# Nanobody edits at the surface of a LuxR-type helix-turn-helix protein

The target is an HTH LuxR-type domain-containing protein from an unclassified Chloroflexota bacterium, and the sequence used may be only one domain of it. The site comprises a loop near the N terminus (Thr9 to Leu13), the end of a helix (Ser54 to Leu56), the following loop (Glu57 to Ser60), one face of the last helix (Ala62 to Thr70) and the tail (Ala71 to Pro74).

Target sequence: MGGVRGGATANGLFSAREAEIVELIALGFEDKQIAVHLGISRRTVRTHLERLFSDLEVHSRAAAVALWMTAGRP

The binder is a nanobody of 124 residues, numbered sequentially rather than by an antibody scheme.

Starting sequence: QVQLVESGGGLVQAGGSLKVSCAASGRTTDFYLMAWFRQAPGKEREFVSGITRRGNTFYADSVKGRFTISRDNTKNTVSLQMDSLKPEDTAVYYCAAYEIYPDSEDGGYISYYWGQGTQVTVSS

The predicted pose of the binder on its target:
């Protein structure tokens, strides 16, 4: 469902995979559930999050979600 | 009150260069992230480039290698040097600035501000 994603407006700030992960975190998914949903390992989910945190200089899942939800929004 | 004011837009021929700048006025603060977004007629506003407080840079795939973002923290100013411009780059370019409030109970509260935009038009 493309209409519930913010990913197109944030392309380049978040990678497509990072956006998928952060969106699922915003919906309350834990890493194991995210991994199952996306068909990847939990380690891969964690690696994406660690890179995201380092690159965007955010220090929590909540901060990453907040940025995702507000980026590109008026 | 924070206000962001963009400048430097204009008309340029394809292959040309243009630099847009954005200055924050009012409350002086050290923004966590300053960024450029753009919006072409009939399209959603899209991310172009961003730069963090520490200088980490981000670029949309469509502009990598052609655009360069820079930041002057002493003046709360962000600039975007746009080289090798294409007609597809035609849009209103908006400056955005983000603050993070690490003291909040949820640890992730963000305030954000938008400028009014500056038009960039690239003719073929």
């Amino acid at each position: 469902m493309g209409g519930v994603r913010g990913g197109a407006t944030a392309n380049g700030l978040f990678s497509a995979r990072e956006a998928e992960i952060v969106e699922l975190i915003a919906l309350g998914f834990e890493d194991k559930q995210i991994a199952v949903h996306l068909g990847i390992s939990r380690r891969t989910v964690r690696t994406h999050l660690e890179r995201l945190f380092s690159d965007l200089e955010v220090h929590s899942r909540a901060a990453a979600v907040a940025l995702w939800m507000t980026a590109g929004r008026p | 009150q924070v206000q962001l004011v963009e400048s430097g837009g204009g008309l340029v021929q394809a292959g040309g260069s243009l630099k847009v700048s954005c200055a924050a006025s009012g409350r002086t603060t050290d923004f966590y992230l300053m960024a450029w977004f753009r919006q072409a007629p009939g399209k959603e506003r899209e991310f172009v480039s961003g730069i963090t407080r520490r200088g980490n840079t981000f670029y949309a795939d469509s502009v990598k290698g052609r655009f360069t973002i820079s930041r002057d923290n002493t003046k709360n100013t962000v600039s975007l040097q746009m080289d090798s411009l294409k007609p597809e780059d035609t849009a209103v370019y908006y400056c955005a600035a983000y603050e993070i409030y690490p003291d909040s109970e949820d640890g992730g509260y963000i305030s954000y501000y938008w400028g009014q935009g500056t038009q960039v038009t690239v003719s073929s």

All structures and binding changes described here are computed predictions, not experimental observations. Every edit is in the binder, and each mutant is compared with the parent, the best design at that point.

Mutant 1. F58Y, in CDR2, is predicted to be strongly deleterious. The parent's Phe58 rests against target Leu13, Asp55 and Leu56, whereas the mutant cannot be placed on the target with confidence. Tyrosine adds only a hydroxyl, which suggests that this leucine-lined patch has little room for an extra polar group. The starting design remains the parent.

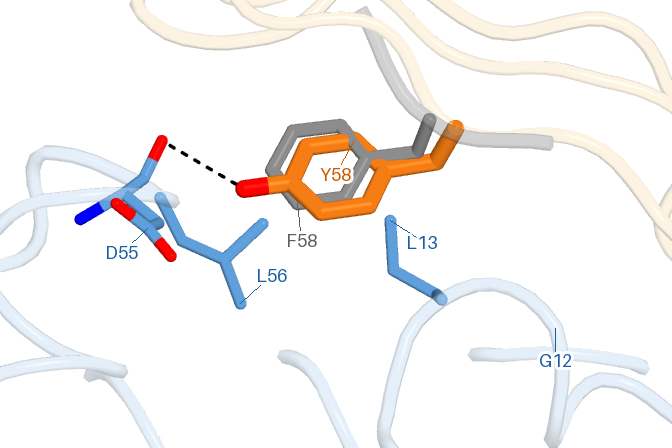
F58Y with target Gly12, Leu13, Asp55 and Leu56, showing the old side chain in gray, the new one in orange and the target's residues in blue. Dashes in these pictures mark polar contacts in a single prediction; the description keeps to bonds found in a majority of the models.

Mutant 2. N56T, also in CDR2, is expected to reduce affinity sharply. Binder Asn56 hydrogen-bonds both to target Glu57 and to the backbone of target Asp55. No reliable complex is obtained with threonine, whose shorter, branched side chain probably cannot bridge the two partners as the amide does.

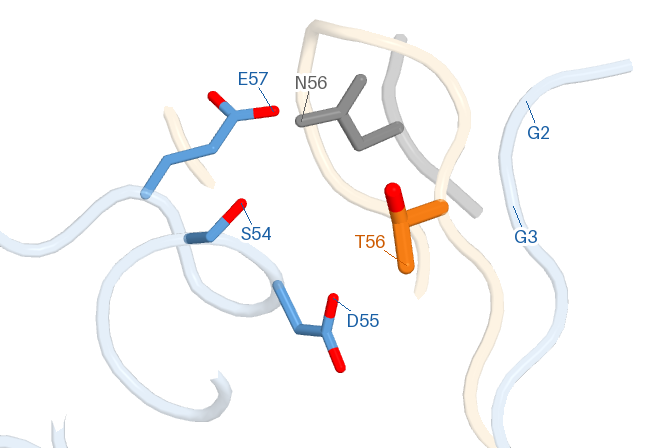
N56T beside target Ser54, Asp55 and Glu57.

Mutant 3. With I110P, in CDR3, the nanobody is predicted to bind worse. Binder Ile110 lies against Ala66 and Leu67 of the target's last helix, but proline reaches only Ala66. Binder Tyr32 also loses its hydrogen bond to the target Leu56 backbone and its packing on Leu56 and Glu57. Gains elsewhere, including a salt bridge from binder Glu44 to target Arg5, apparently do not compensate.

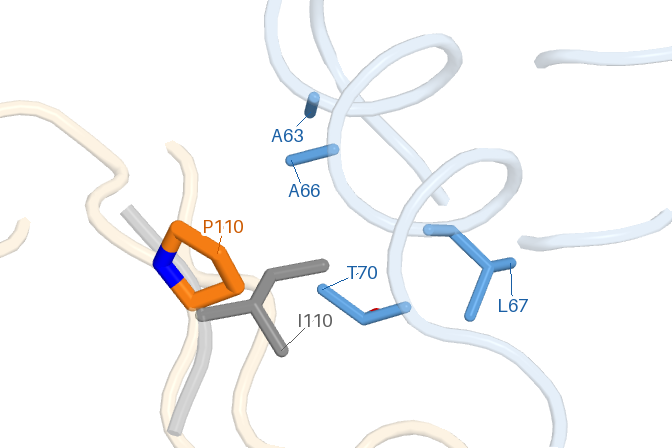
I110P facing target Ala63, Ala66, Leu67 and Thr70.

Mutant 4. R54Y, in CDR2, is predicted to be deleterious. Like the arginine, the tyrosine contacts target Glu57, and its backbone adds a hydrogen bond to that residue. Binder Asp103 gains another to target His59, but binder Tyr32 loses its hold on target Leu56. That loss, or the removal of a positive charge beside the glutamate, may account for the result.

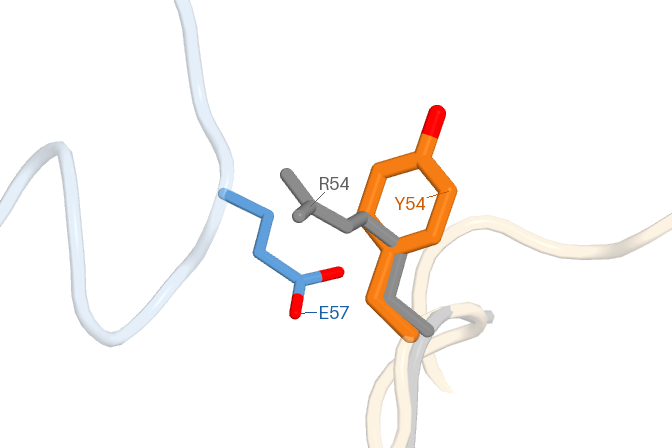
R54Y next to target Glu57.

Mutant 5. A large loss of affinity is expected for F58M. The CDR2 phenylalanine's contacts with target Leu13, Asp55 and Leu56 give way to a complex too uncertain to interpret. Since methionine is also nonpolar, this result and mutant 1 suggest that the patch needs the shape of a flat ring as well as hydrophobicity.

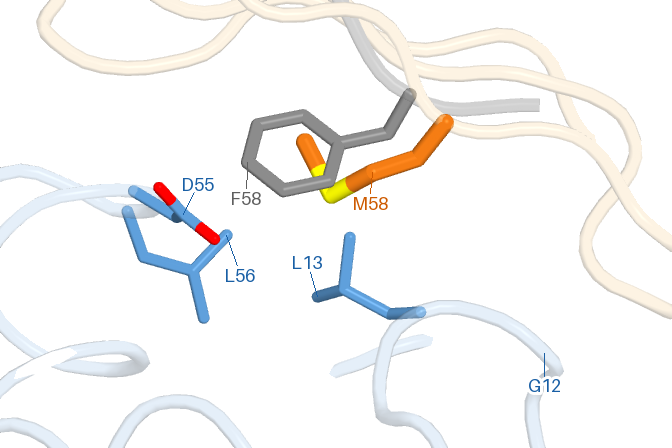
F58M with target Gly12, Leu13, Asp55 and Leu56.

Mutant 6. Y32K/L33Q/R54E/Y112W is predicted to bind much worse. In the parent's CDR1, Tyr32 spans target Leu56, Glu57, Val58 and Leu67, and Leu33 meets target Leu13. Its CDR3 Tyr112 contacts target Thr70 and hydrogen-bonds to the Pro74 backbone. The edits bring charged or polar groups to nonpolar contacts, put an acid beside target Glu57 and enlarge the ring at the tail. No dependable binding mode emerges, and the cause cannot be assigned to one edit.

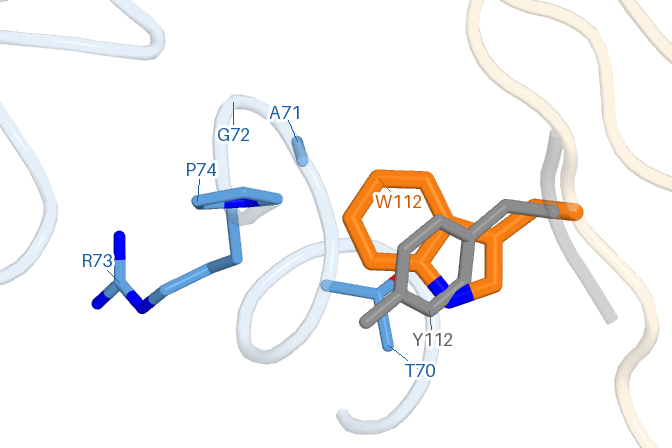
Y112W near target Thr70 to Pro74, with the mutant laid onto the parent's pose.

Mutant 7. The combination Y32E/L33I/N56D/Y59S is predicted to be highly deleterious. The model finds no convincing placement. Acids at binder positions 32 and 56 replace two residues that contact target Glu57, so repulsion is plausible. However, the reshaped side chain facing target Leu13, or the loss of binder Tyr59, which only grazes target Gly12, could also contribute.

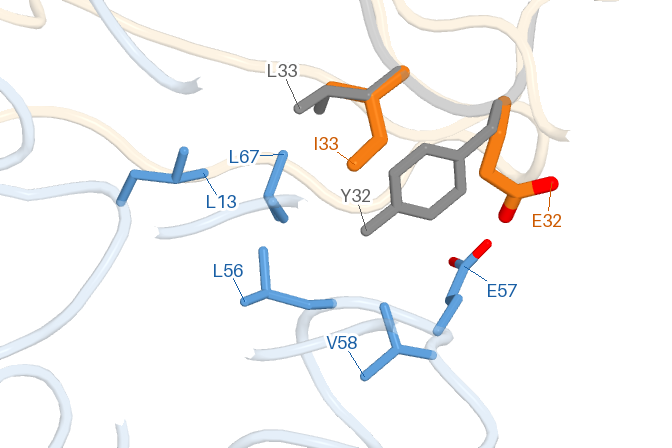
Y32E/L33I with target Leu13, Leu56, Glu57, Val58 and Leu67, the mutant laid onto the parent's pose.

Mutant 8. T52H, in CDR2, is expected to reduce affinity greatly. Binder Thr52 sits against target Glu57 and hydrogen-bonds to it, while the histidine mutant has no well-defined complex. Histidine can also form hydrogen bonds, but its ring is probably too bulky for a position suited to a small hydroxyl side chain.

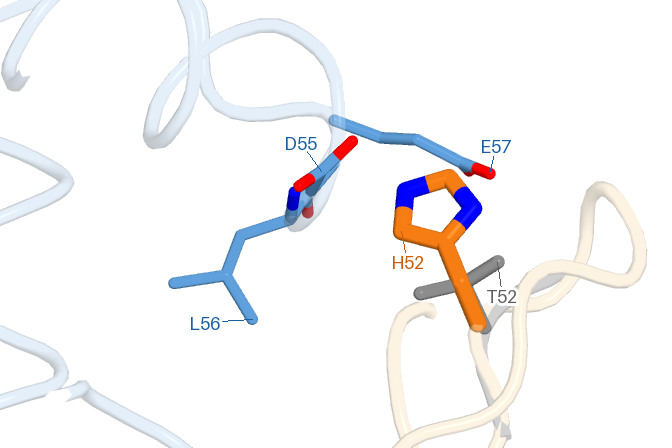
T52H near target Asp55, Leu56 and Glu57, with the mutant laid onto the parent's pose.

Mutant 9. Much worse binding is predicted for L33V/T52A/F58Y/Y112H. The edits shorten the side chain facing target Leu13, remove a hydroxyl bonded to target Glu57 and shrink the ring at the target's tail. They also include F58Y, which suffices for a large predicted loss. With the mutant's placement uncertain, little can be learned about the other three.

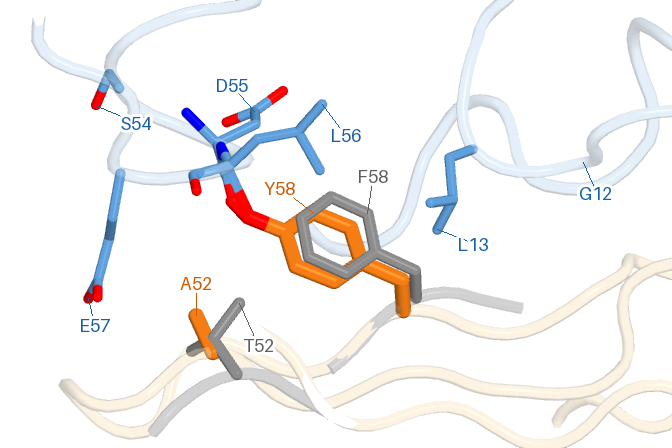
F58Y/T52A with target Leu13, Asp55, Leu56 and Glu57.

Mutant 10. The conservative CDR3 edit I110L is predicted to be deleterious. Leucine keeps the contacts with target Ala66 and Leu67, and binder Thr52 gains one with target Leu56, so the contacts do not explain the loss. Taken with mutant 3, it may indicate that a beta-branched side chain fits this helix face better.

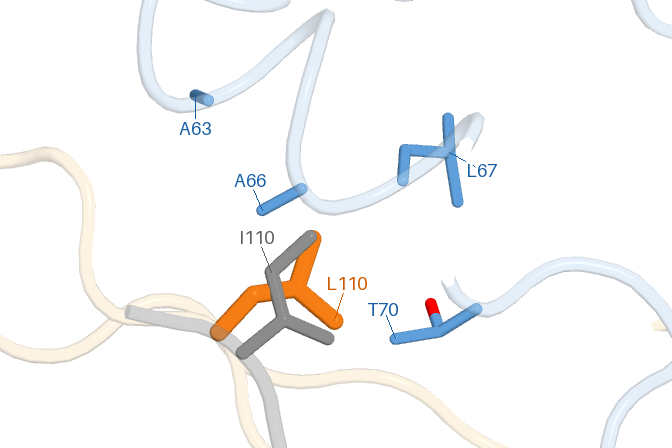
I110L facing target Ala63, Ala66, Leu67 and Thr70.

Mutant 11. Y32H, in CDR1, is expected to enhance affinity. Histidine keeps the hydrogen bond to the target Leu56 backbone and the contact with Glu57, but gives up the tyrosine's packing on Leu56, Val58 and Leu67. Meanwhile binder Leu33 reaches target Leu67, binder Thr52 reaches target Leu56, and binder Ile110 reaches target Thr70. The smaller ring may let the surrounding surfaces settle closer while preserving the polar anchor. This mutant becomes the parent.

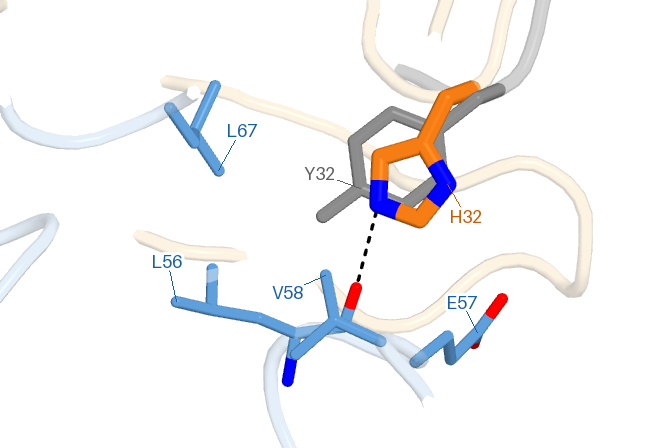
Y32H with target Leu56, Glu57, Val58 and Leu67.

Mutant 12. Y98F, in CDR3, is predicted to bind worse. In the current parent, Tyr98 contacts target Leu67 and Ala71 and hydrogen-bonds to the Gly72 backbone. Phenylalanine retains only the Ala71 contact. Binder Leu33, Phe37 and Ile110 each lose a contact too, although binder Phe47 gains one with target Asn11. The hydroxyl therefore appears to help hold the target's tail against the nanobody.

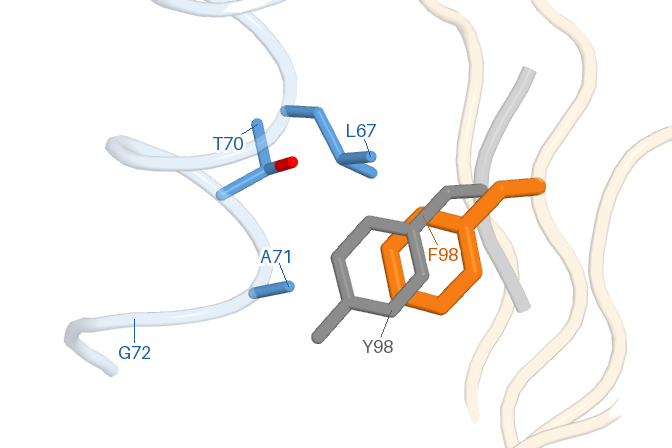
Y98F beside target Leu67, Thr70, Ala71 and Gly72.

Mutant 13. For L33Y/G55A/S104H/E105L, the predicted effect is strongly deleterious. Of the four binder residues, only Leu33 makes substantial contact, with target Leu13 and Leu67. Gly55 and Glu105 are marginal, and Ser104 has no steady partner. The mutant yields no trustworthy complex. Crowding by tyrosine between the target leucines is plausible, as is strain from replacing a CDR2 glycine, but neither is tested separately.

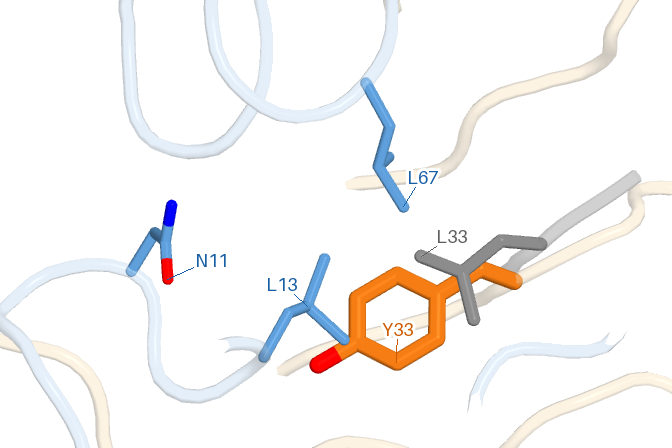
L33Y with target Asn11, Leu13 and Leu67.

Mutant 14. G55R/D103Y/E105P/D106Y is predicted to be neutral. Arginine at binder position 55 only skims target Glu57, as glycine does. The three new CDR3 residues make no lasting contact, and only the faint approach of binder Glu105 to target Ser60 and Ala62 is lost. These positions seem tolerant because they lie at or beyond the rim of the interface. The parent is unchanged.

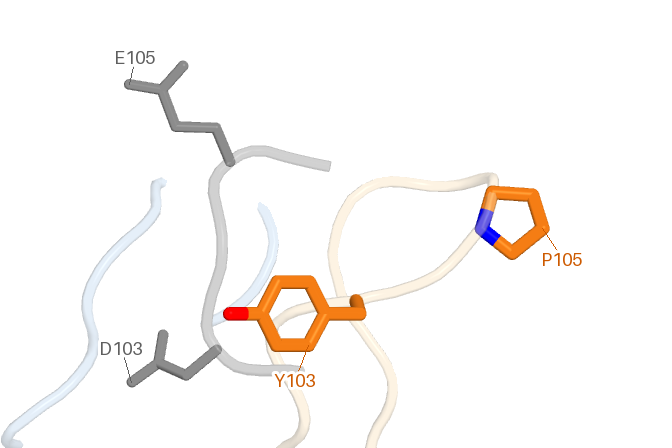
D103Y/E105P, with the parent laid onto the mutant's pose and no target residue close enough to draw.

Mutant 15. S104H alone is expected to leave affinity about the same. Neither side chain at this CDR3 position steadily engages the target, and binder Ile110 loses its contact with target Thr70 at no evident cost. The edit is not kept, and it is unlikely to explain the outcome of mutant 13 by itself.

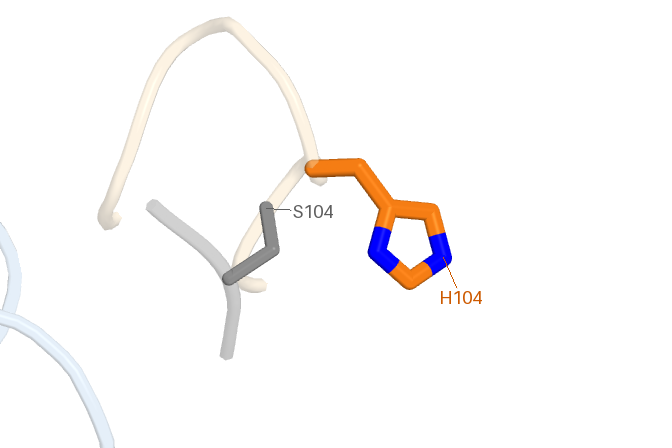
S104H, with the parent laid onto the mutant's pose and no target residue near enough to show.

Mutant 16. P102D, in CDR3, is predicted to be beneficial. The proline has no stable target contact, whereas aspartate lies against target Val58, His59 and Ala63 and hydrogen-bonds to the His59 backbone. A short carboxylate is a good acceptor for exposed backbone NH groups, and removing proline may also free CDR3 to approach. The new parent carries Y32H/P102D.

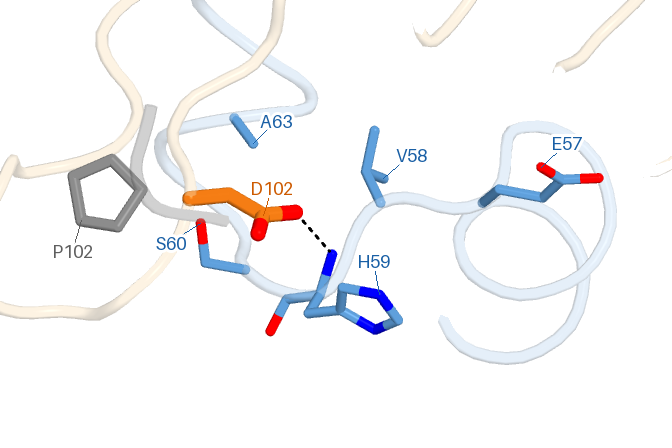
P102D with target Val58, His59, Ser60 and Ala63, the parent laid onto the mutant's pose.

Mutant 17. The predicted effect of G108S, in CDR3, is neutral. Binder Gly108 only brushes the start of the target's last helix. Serine packs against target Ala62 and Ala63 and hydrogen-bonds to Ser60 and the Ala63 backbone, while binder Asp102 loses contact with target Val58. The new bonds may merely repay the cost of taking the hydroxyl out of water. Glycine stays in the parent.

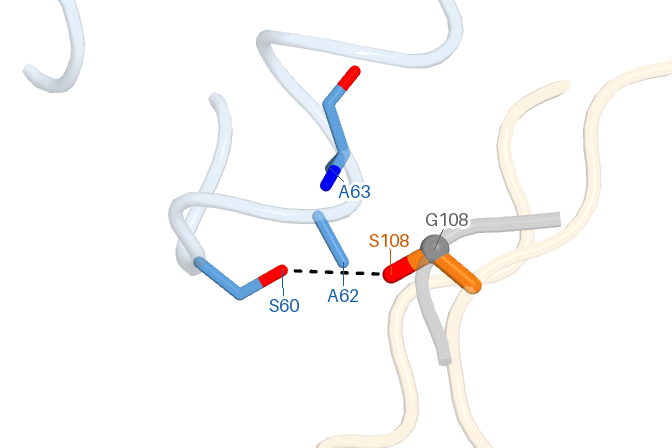
G108S beside target Ser60, Ala62 and Ala63.

Mutant 18. R54K/I100V/D102N/Y112F is expected to reduce affinity substantially. Binder Lys54 preserves the contacts with target Glu57, Val100 remains marginal, and Phe112 adds target Ala71 to its Thr70 contact. Binder Asn102, however, keeps none of the aspartate's contacts. The nanobody shifts, its Asp103 takes up target His59 and Ser60, and its Asn56 loses the hydrogen bond to target Glu57. This fits a need for the charge at position 102, although D102N is not isolated.

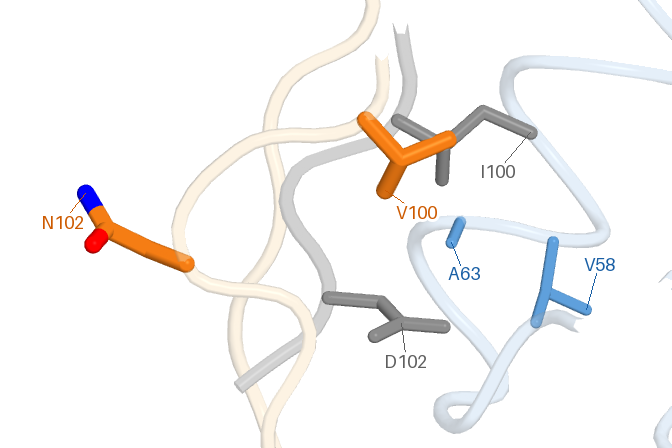
D102N/I100V near target Val58 and Ala63, with the parent laid onto the mutant's pose.

Mutant 19. I100L/G107E/G108A/I110V, all in CDR3, is predicted to bind better. Binder Leu100 settles on target Ala63, which isoleucine hardly reaches, and Ala108 packs against target Ala62 and Ala63. Binder Val110 keeps target Ala66 and Leu67 and adds Thr70, while Glu107 stays peripheral. Elsewhere, binder Tyr112 gains target Arg73, binder Leu33 and Tyr98 lose target Leu67, and binder Asp102 loses target Val58. A closer nonpolar fit along the alanine-rich helix is a likely explanation, but no single edit can be credited. All four are kept.

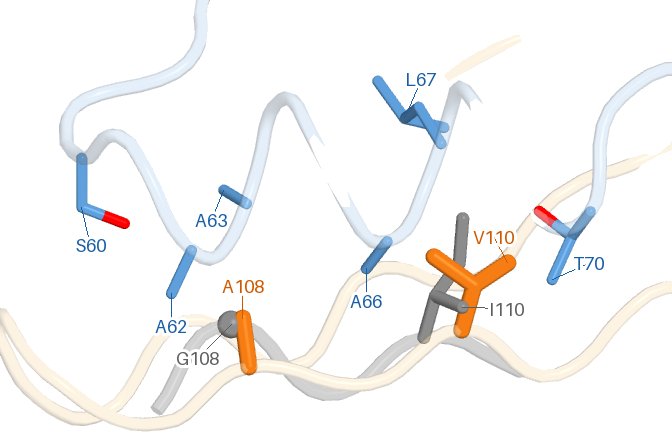
I110V/G108A along target Ala62, Ala63, Ala66, Leu67 and Thr70.

The best design overall is mutant 19, which carries Y32H/I100L/P102D/G107E/G108A/I110V. It is predicted to bind much better than the starting design, and its interface is modelled with confidence.

Final sequence: QVQLVESGGGLVQAGGSLKVSCAASGRTTDFHLMAWFRQAPGKEREFVSGITRRGNTFYADSVKGRFTISRDNTKNTVSLQMDSLKPEDTAVYYCAAYELYDDSEDEAYVSYYWGQGTQVTVSS

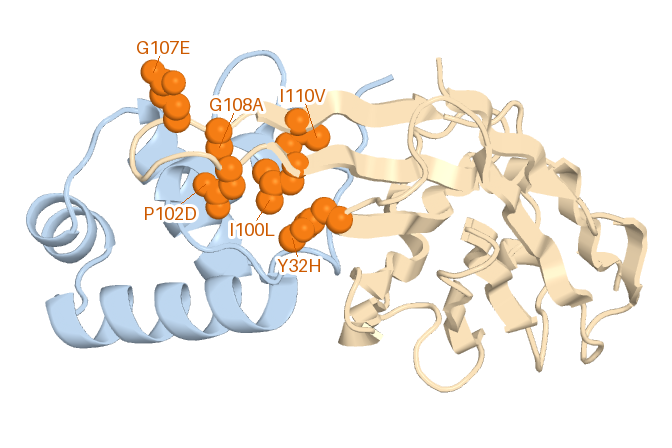
The whole final complex, with the target in pale blue, the binder in pale orange and the side chains that differ from the start as orange spheres.

The predictions favor a binder with a precisely shaped CDR2. It needs the plain aromatic ring of Phe58 on target Leu13 and Leu56, with the small hydroxyl of Thr52 and the amide of Asn56 bonded to target Glu57. Binder Arg54 is preferred to tyrosine beside the same glutamate. In CDR1, the predictions favor the compact ring of His32 bonded to the target Leu56 backbone, and the best design retains Leu33 against target Leu13.

In CDR3, the target's His59 and Ser60 favor an aspartate at position 102. The last helix appears to suit aliphatic side chains, namely binder Leu100, Ala108 and the beta-branched Val110, though these are supported only as a set. The target's tail favors the hydroxyl of binder Tyr98 and also meets binder Tyr112. Framework residues Phe37 and Trp114 at the tail, and Phe47 at the N-terminal loop, complete the interface but are untested.

The predictions argue against tyrosine or methionine at binder position 58, threonine at 56, histidine at 52, phenylalanine at 98, and proline or leucine at 110. With less certainty, they also disfavor acids near target Glu57 and loss of the charge at binder position 102. The edits tried at binder positions 103 to 106 offer no predicted gain.